# Minibinder design against a CDGSH zinc-finger domain

A histidine completes the CDGSH motif that gives this target its name, and it sits within the binding site, along with several arginines and a lysine. The target is the Zn-finger domain of a CDGSH type-containing protein from Actinomycetes, and the binder is a helical minibinder of 79 residues. All structures and binding outcomes here are computed, not measured.

Target sequence: MTVTPCENGPLLLRGAFRLTTHEGEEIDPGRRTVALCRCGASAVKPFCDGSHKAIGFVAPSGAEVAPREDPPPDGAPT

Starting design: SRYMKIRAIKKKIRRDADELVERMGAEALGYIYQILIGIADDEAERLGLSDKDQDEIIEYIDDVILEQRKEAARRKALN

A model of the two together, with the target as the first chain:
């Protein structure tokens, strides 16, 4: 199974996968390649409906790099 | 050629999108989008195209759906 973010678009799922609710109920997408919303504008979530194009959604296919990686100094509260 | 295969799939996608919107209505465009994704996947596999080639077809699907949404909005504004 692969998950590929489309440039400025949905997450594409290809291959063998299970789609479930957070309660664990199966969701049958009815097809072997599925596009999932990542723009938040879909009217049929979790599935993409193409709204990302209409709202001008911008997100790269690749992972964004965090601007800072240093952990805070020791002193985490207990 | 790879170009001709992609062009043929895009032509099928446009034709199928128009037919699906006519039969199911513009309110079904979210469902139609997923149907078109499946058609692109099936056609790319049938013609031996790569996932990268399929991604080009998916970008075309995005454009087709946007056009259909714009057309539906224009028709609603006239009513």
């Amino acid at each position: 199974m692969t998950v590929t973010p489309c440039e400025n678009g949905p997450l594409l799922l290809r291959g063998a996968f299970r789609l479930t609710t957070h309660e664990g109920e199966e969701i049958d997408p009815g097809r072997r390649t599925v596009a999932l919303c990542r723009c938040g504008a879909s009217a049929v979530k979790p599935f993409c409906d193409g709204s990302h194009k209409a709202i001008g959604f911008v997100a790269p296919s690749g992972a964004e790099v965090a601007p800072r990686e240093d952990p805070p100094p020791d002193g985490a509260p207990t | 050629s790879r170009y001709m295969k992609i062009r043929a799939i895009k032509k099928k996608i446009r034709r199928d999108a128009d037919e699906l919107v006519e039969r199911m209505g513009a309110e079904a465009l979210g469902y139609i989008y997923q149907i078109l994704i499946g058609i692109a996947d099936d056609e790319a596999e049938r013609l031996g195209l790569s996932d990268k080639d399929q991604d080009e077809i998916i970008e075309y699907i995005d454009d087709v759906i946007l056009e259909q949404r714009k057309e539906a909005a224009r028709r609603k504004a006239l009513n």

At the start, binder helix 2 meets target R31, R32, T33, A35 and the loop from F47 to G50. Binder helix 3 reaches target L12, R14, D49 and the helical stretch from H52 to A54. Each trial edits the incumbent, meaning the best design so far.

## Trial 1: I37K+D42L+Q54S

Binder I37 rests against target T33, binder D42 forms a salt bridge with target R32, and binder Q54 hydrogen-bonds to target R14. Relative to the incumbent, I37K+D42L+Q54S greatly weakens the predicted association, so the starting design stays.

The variant cannot be placed reliably on the target. Adding a lysine and removing an acid plausibly suits this arginine-rich surface poorly, though no edit is tested alone.

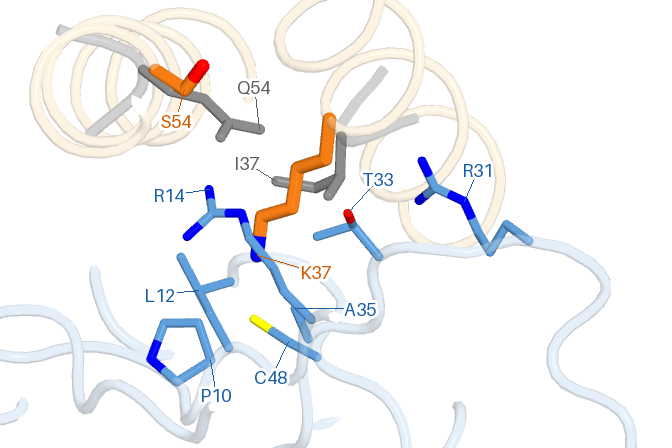
I37K and Q54S, with old side chains in gray, new ones in orange, and target residues including R14, T33 and A35 in blue. Dashes in these pictures mark polar contacts in a single prediction; the text follows the consensus of the predictions, so the two can differ.

## Trial 2: G30I+Q34V

Binder G30 only grazes target V44, C48 and D49. Binder Q34 hydrogen-bonds to the backbone of target A35 and C48 and also contacts target R31 and F47. The bottom line on G30I+Q34V is poorer predicted binding, and both edits are dropped.

No dependable pose emerges. A valine side chain cannot make the glutamine's hydrogen bonds, and isoleucine may crowd the target loop.

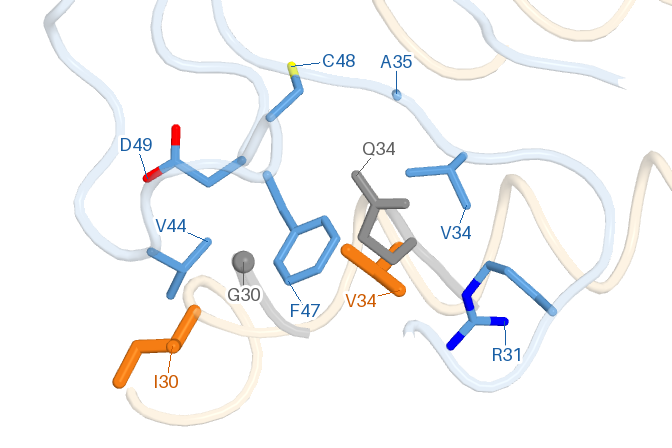
Q34V and G30I with target R31, A35, V44, F47 and C48.

## Trial 3: D62M+I65N

On binder helix 3, D62 lies against target H52 and hydrogen-bonds to it, while I65 brushes target D49. With D62M+I65N, predicted affinity is diminished versus the incumbent, which stays.

The binding geometry is uncertain. Methionine is a poor hydrogen-bond partner for histidine, which may explain the loss, although I65N could contribute.

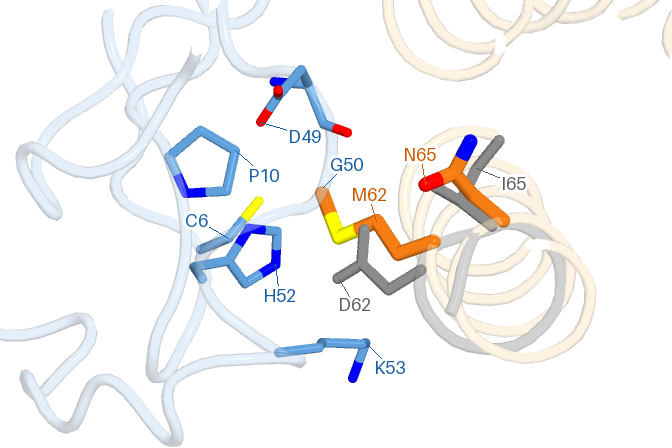
D62M and I65N with target D49, H52 and K53.

## Trial 4: Q34Y+L66E

Binder Q34 bonds to the target backbone at A35 and C48, and binder L66 leans on target K53 and A54. The Q34Y+L66E variant's modelled grip is looser than before, and it is set aside.

Its contacts cannot be assigned with confidence. Tyrosine may be too large for the glutamine's niche, and glutamate gives up leucine's nonpolar surface.

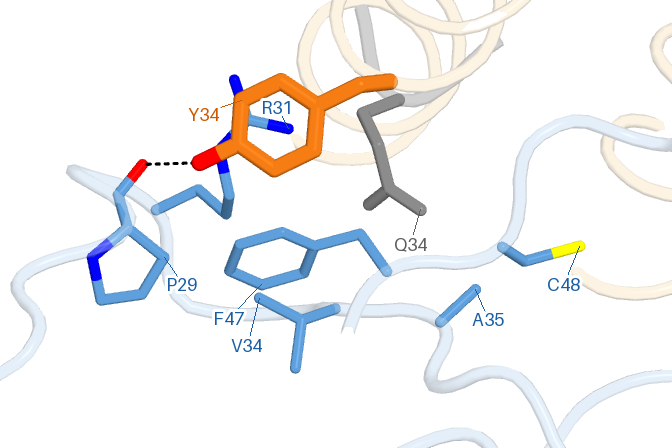
Q34Y with target R31, A35, F47 and C48.

## Trial 5: D41Y+D51Q+R69E

Binder D41, D51 and R69 form salt bridges with target R32, R14 and D49, respectively, and D41 also hydrogen-bonds to target T33. The predicted grip of the D41Y+D51Q+R69E variant loosens, leaving the incumbent in place.

There is no trustworthy pose to inspect. Possible causes include tyrosine's bulk, the loss of three charge pairs at once, and repulsion between binder E69 and target D49.

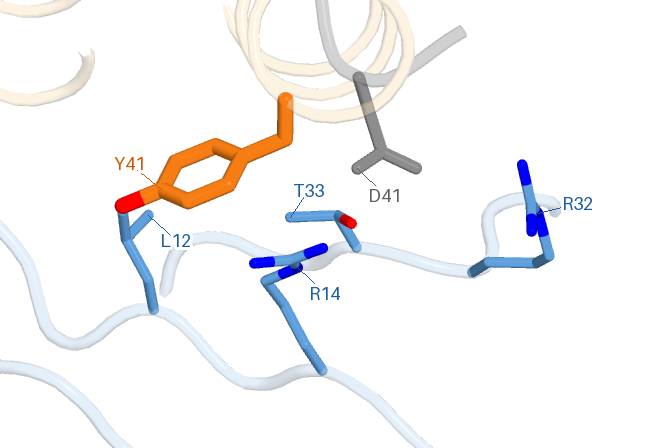
D41Y with target L12, R14, R32 and T33.

## Trial 6: Y33E+D51T+D55G+D63S

Binder Y33 covers target C48, D49 and G50. Binder D51 and D55 pair with target R14, and binder D63 with target K53. Relative to the incumbent, Y33E+D51T+D55G+D63S sharply weakens the computed association and is discarded.

The model settles on no clear placement. An acid replaces the ring beside target D49 while three salt-bridging side chains disappear, and either change could be costly.

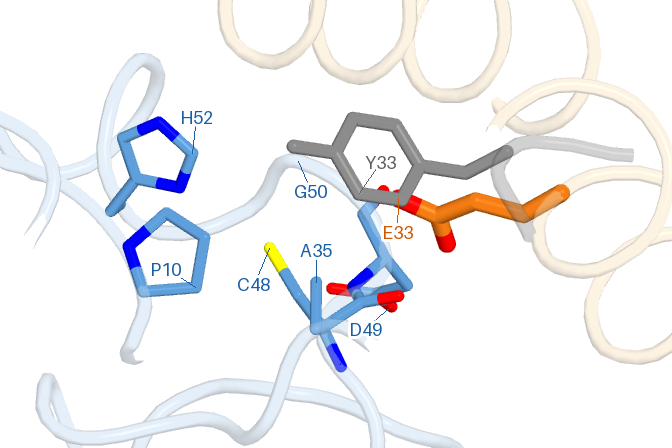
Y33E with target C48, D49, G50 and H52.

## Trial 7: Y33R+I65Q

Binder Y33 lies across the target loop at C48 to G50, where binder I65 makes only glancing contact with target D49. For Y33R+I65Q, the bottom line is poorer expected binding, and neither edit is kept.

The pose is unresolved. Both charges at binder position 33 now accompany losses, suggesting that the loop prefers an aromatic ring, though other edits are present each time.

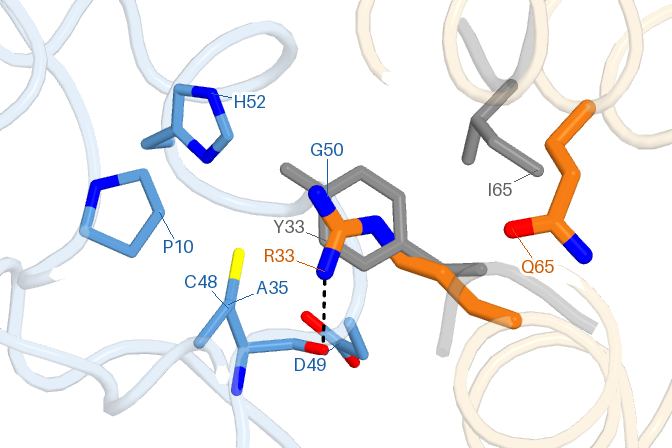
Y33R and I65Q with target C48, D49 and G50.

## Trial 8: E45D+R69Y

Binder E45 pairs with target R32. Binder R69 engages target D49 through packing, a salt bridge and a hydrogen bond to its backbone. With E45D+R69Y, predicted affinity is roughly retained, and the incumbent stays.

The shorter binder D45 has no lasting contact, and binder Y69 keeps only the bond to the backbone of target D49. The two salt bridges therefore appear dispensable here, perhaps because exposed charge pairs compete with water.

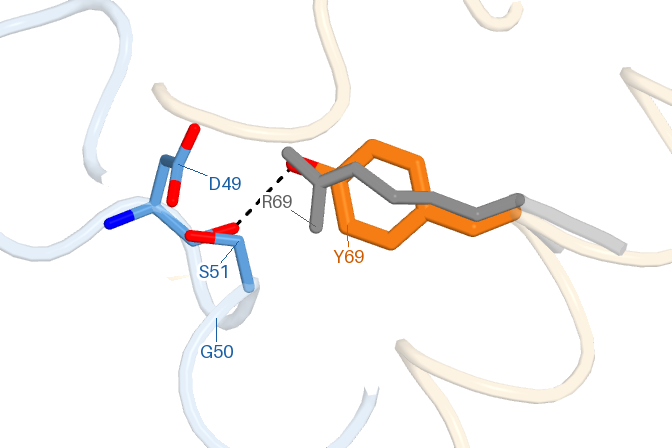
R69Y with target D49, G50 and S51.

## Trial 9: G38E+D55N

Binder G38, on helix 2, has no stable target contact, while binder D55, on helix 3, pairs with target R14. The G38E+D55N variant's predicted grip is tighter than before, and it becomes the incumbent.

Binder E38 lies against target R31, forms a salt bridge with it, and hydrogen-bonds to the backbone of target R32. Binder N55 lets go of target R14, while binder D41 switches its salt bridge from target R32 to R14. Binder Q34 loses a backbone hydrogen bond with target R31 but gains packing on target A35. The new glutamate is the likeliest source of the gain, though it is not isolated.

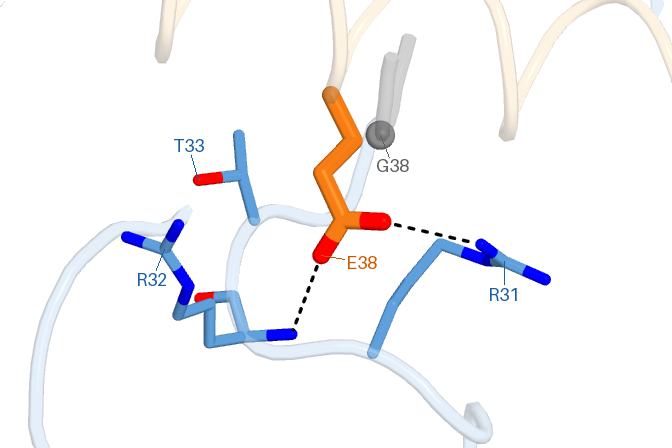
G38E with target R31, R32 and T33.

## Trial 10: A44V+I58V+E59N+K76A

Of these four binder residues, only I58 touches the target consistently, at C6 and L12. The modelled grip of the A44V+I58V+E59N+K76A variant tightens, and all four edits carry forward.

Binder V58 keeps only target C6, binder N59 skims target E7 and K53, and the other two stay off the interface. Binder I37 gains packing on target A35, and binder N55 bonds to the backbone of target E7. The smaller valine may let the helices settle differently, but the credit cannot be divided.

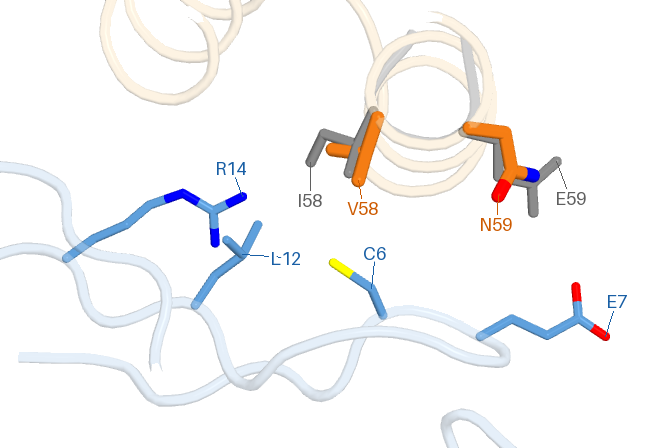
I58V and E59N with target C6, E7, L12 and R14.

## Trial 11: E38R+Q54H

Binder E38 holds target R31 and the backbone of target R32, and binder Q54 hydrogen-bonds to target R14. Relative to the incumbent, E38R+Q54H greatly weakens the predicted association and is dropped.

Binder R38 still touches target R31 but loses the salt bridge and the backbone bond. Binder H54 keeps the bond to target R14 and packs against it, while binder D41 loses that arginine. Charge reversal beside target R31 is the probable problem, despite a new salt bridge there from binder D42.

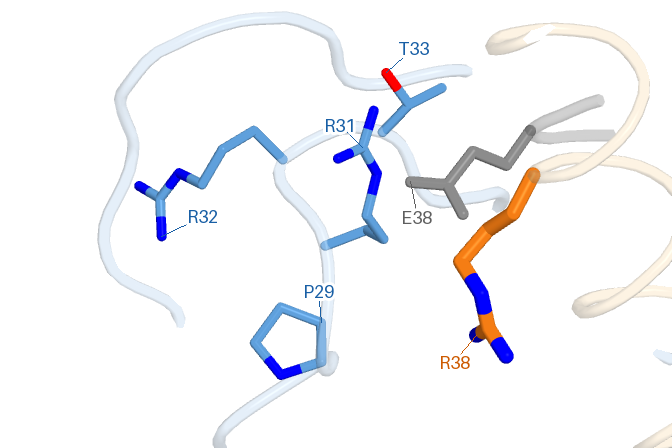
E38R with target P29, R31, R32 and T33.

## Trial 12: G30Y+Q34F+D41H+E45Q

Along binder helix 2, Q34 bonds to the backbone of target A35 and C48, and D41 engages target R14 and T33. Binder G30 just reaches target C48 and D49, as binder E45 does target R32. The bottom line on G30Y+Q34F+D41H+E45Q is far poorer predicted binding, so the incumbent stands.

No reliable complex is found. Three new rings may overcrowd this face, and phenylalanine cannot replace the glutamine's hydrogen bonds.

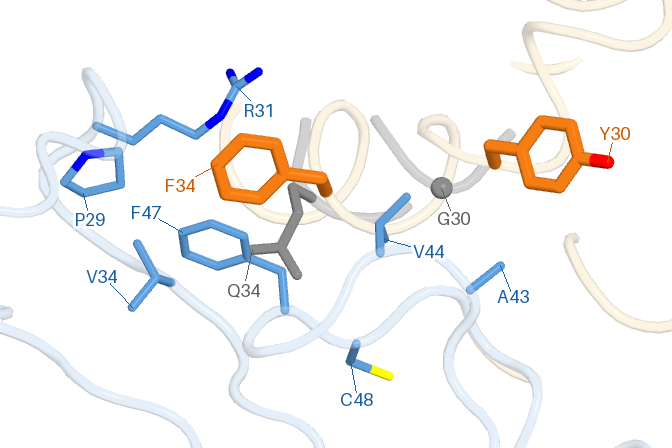
Q34F and G30Y with target R31, V44, F47 and C48.

## Trial 13: V58G+L66F

On binder helix 3, V58 touches target C6 and L66 touches target A54. With V58G+L66F, computed affinity is about that of the incumbent, which is retained.

Binder G58 loses its contact, while binder F66 spans target K53 and A54. Binder Y33 gains target H52, and binder I37 loses target A35. The packing changes may cancel, or each may matter little.

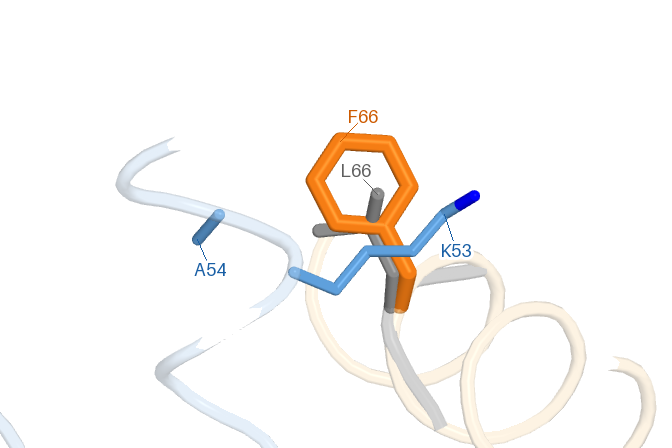
L66F with target K53 and A54.

## Trial 14: K12L+D41A

Binder K12, on helix 1, has no regular target partner. Binder D41 forms a salt bridge with target R14 and a hydrogen bond with target T33, and lies against both. The K12L+D41A variant's expected grip is tighter than before, making it the incumbent.

Binder A41 keeps only packing against target R14, but binder D42 and E45 now both form salt bridges with that arginine. The small side chain may give it room to reach two acids in place of one. Binder L12 stays off the interface, though an indirect contribution is possible.

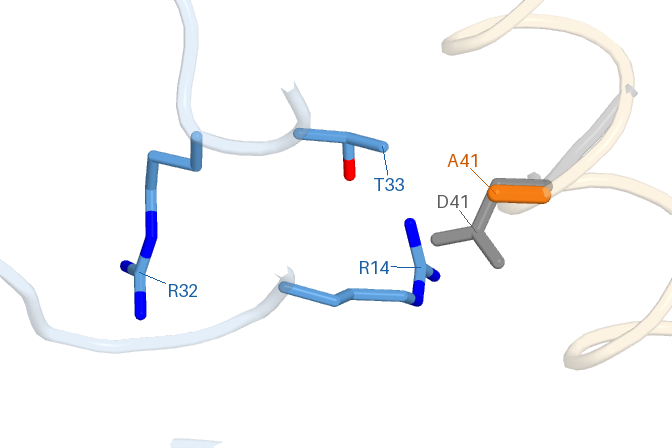
D41A with target R14, R32 and T33.

## Trial 15: Y33N+I35G+D62V

Binder Y33 covers target C48 to G50, and binder I35 grazes target R31. Binder D62 bonds to target H52 and rests against it and target K53. The predicted grip of the Y33N+I35G+D62V variant loosens drastically, and the edits are discarded.

Binder N33 trades the ring's broad packing for a bond to the backbone of target C48. Binder V62 touches target G50, H52 and K53 without the hydrogen bond. Both exchanges probably cost something, and glycine may also destabilize helix 2.

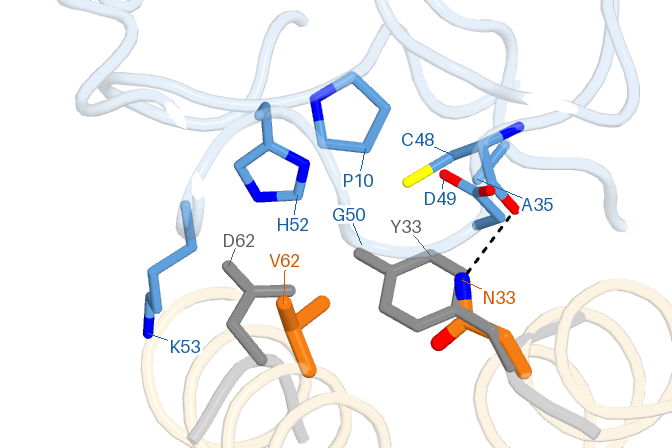
Y33N and D62V with target C48, D49, G50, H52 and K53.

## Trial 16: K11R+E22R+D51P

Binder K11 and E22 lie on helix 1 and D51 on helix 3, and none has a persistent target contact in the incumbent. K11R+E22R+D51P strengthens the predicted association relative to that design, and all three edits carry forward.

The new residues make no persistent contacts either, so the interface contacts do not explain the gain.

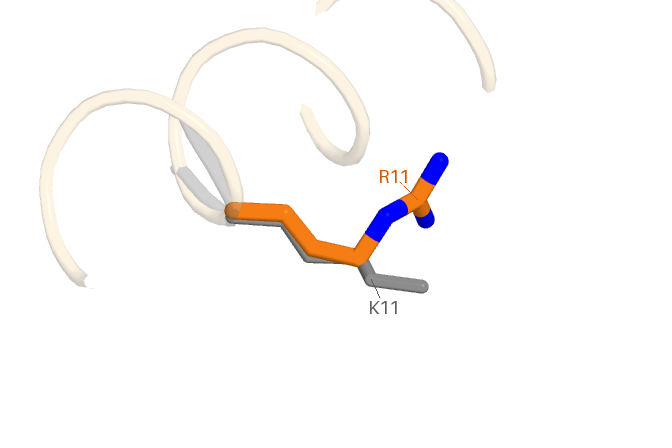
K11R, with no target residue close enough to be drawn.

## Trial 17: Q54A+D62E

Binder Q54 now only brushes target L12, while binder D62 bonds to target H52 and also touches target K53. The bottom line on Q54A+D62E is much poorer predicted binding, and the incumbent stays.

Binder A54 has no stable contact, and binder E62 keeps target H52 but not K53. Binder I37, N55 and V58 lose their holds on target A35, E7 and C6, respectively. The longer acid may push the binder out of position, although an effect of Q54A cannot be excluded.

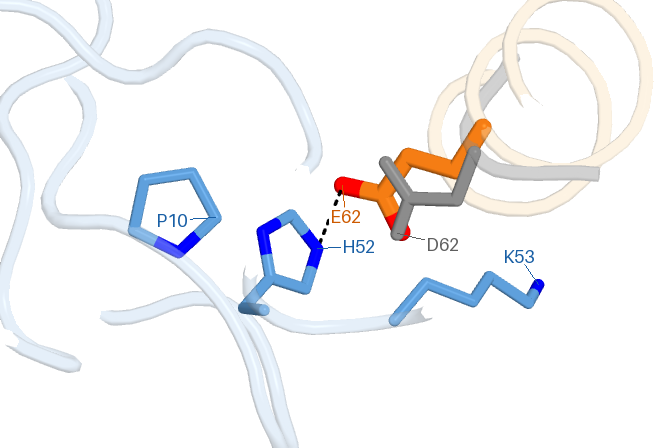
D62E with target P10, H52 and K53.

## Final design

The best design is the incumbent from trial 16, carrying K11R+K12L+E22R+G38E+D41A+A44V+D51P+D55N+I58V+E59N+K76A. It is predicted to bind far better than the starting design, and its interface is modelled with confidence.

Final sequence: SRYMKIRAIKRLIRRDADELVRRMGAEALGYIYQILIEIAADEVERLGLSPKDQNEIVNYIDDVILEQRKEAARRAALN

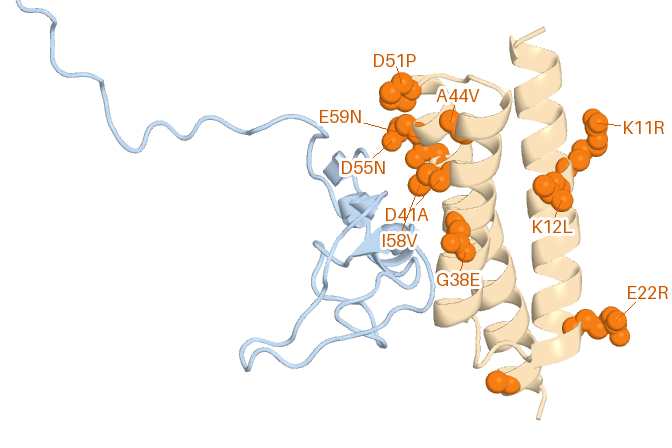
The whole final complex, with the target in pale blue, the binder in pale orange, and side chains that differ from the start as orange spheres.

## What this target wants from a binder

Every trial combines edits, so preferences at single positions are inferences. On binder helix 2, the predictions favor an aromatic Y33 over target C48 to G50, the Q34 amide bonded to the backbone of target A35 and C48, and a nonpolar I37 against target A35. They also favor well-placed acids: binder E38 for target R31, and binder D42 and E45 for target R14, with a small residue at binder position 41.

On binder helix 3, they favor the short acid D62 at target H52, supported by binder D63 at target K53. Binder N55, V58, L66 and R69 complete the interface, and the last three appear to tolerate some change.

The predictions argue against positive charge at binder positions 37 and 38, bulk at 30 and 41, and replacing Y33, Q34 or D62, even with a side chain as similar as glutamate is to aspartate. Binder Q54 also merits caution, since every variant that changes it is predicted to bind far worse.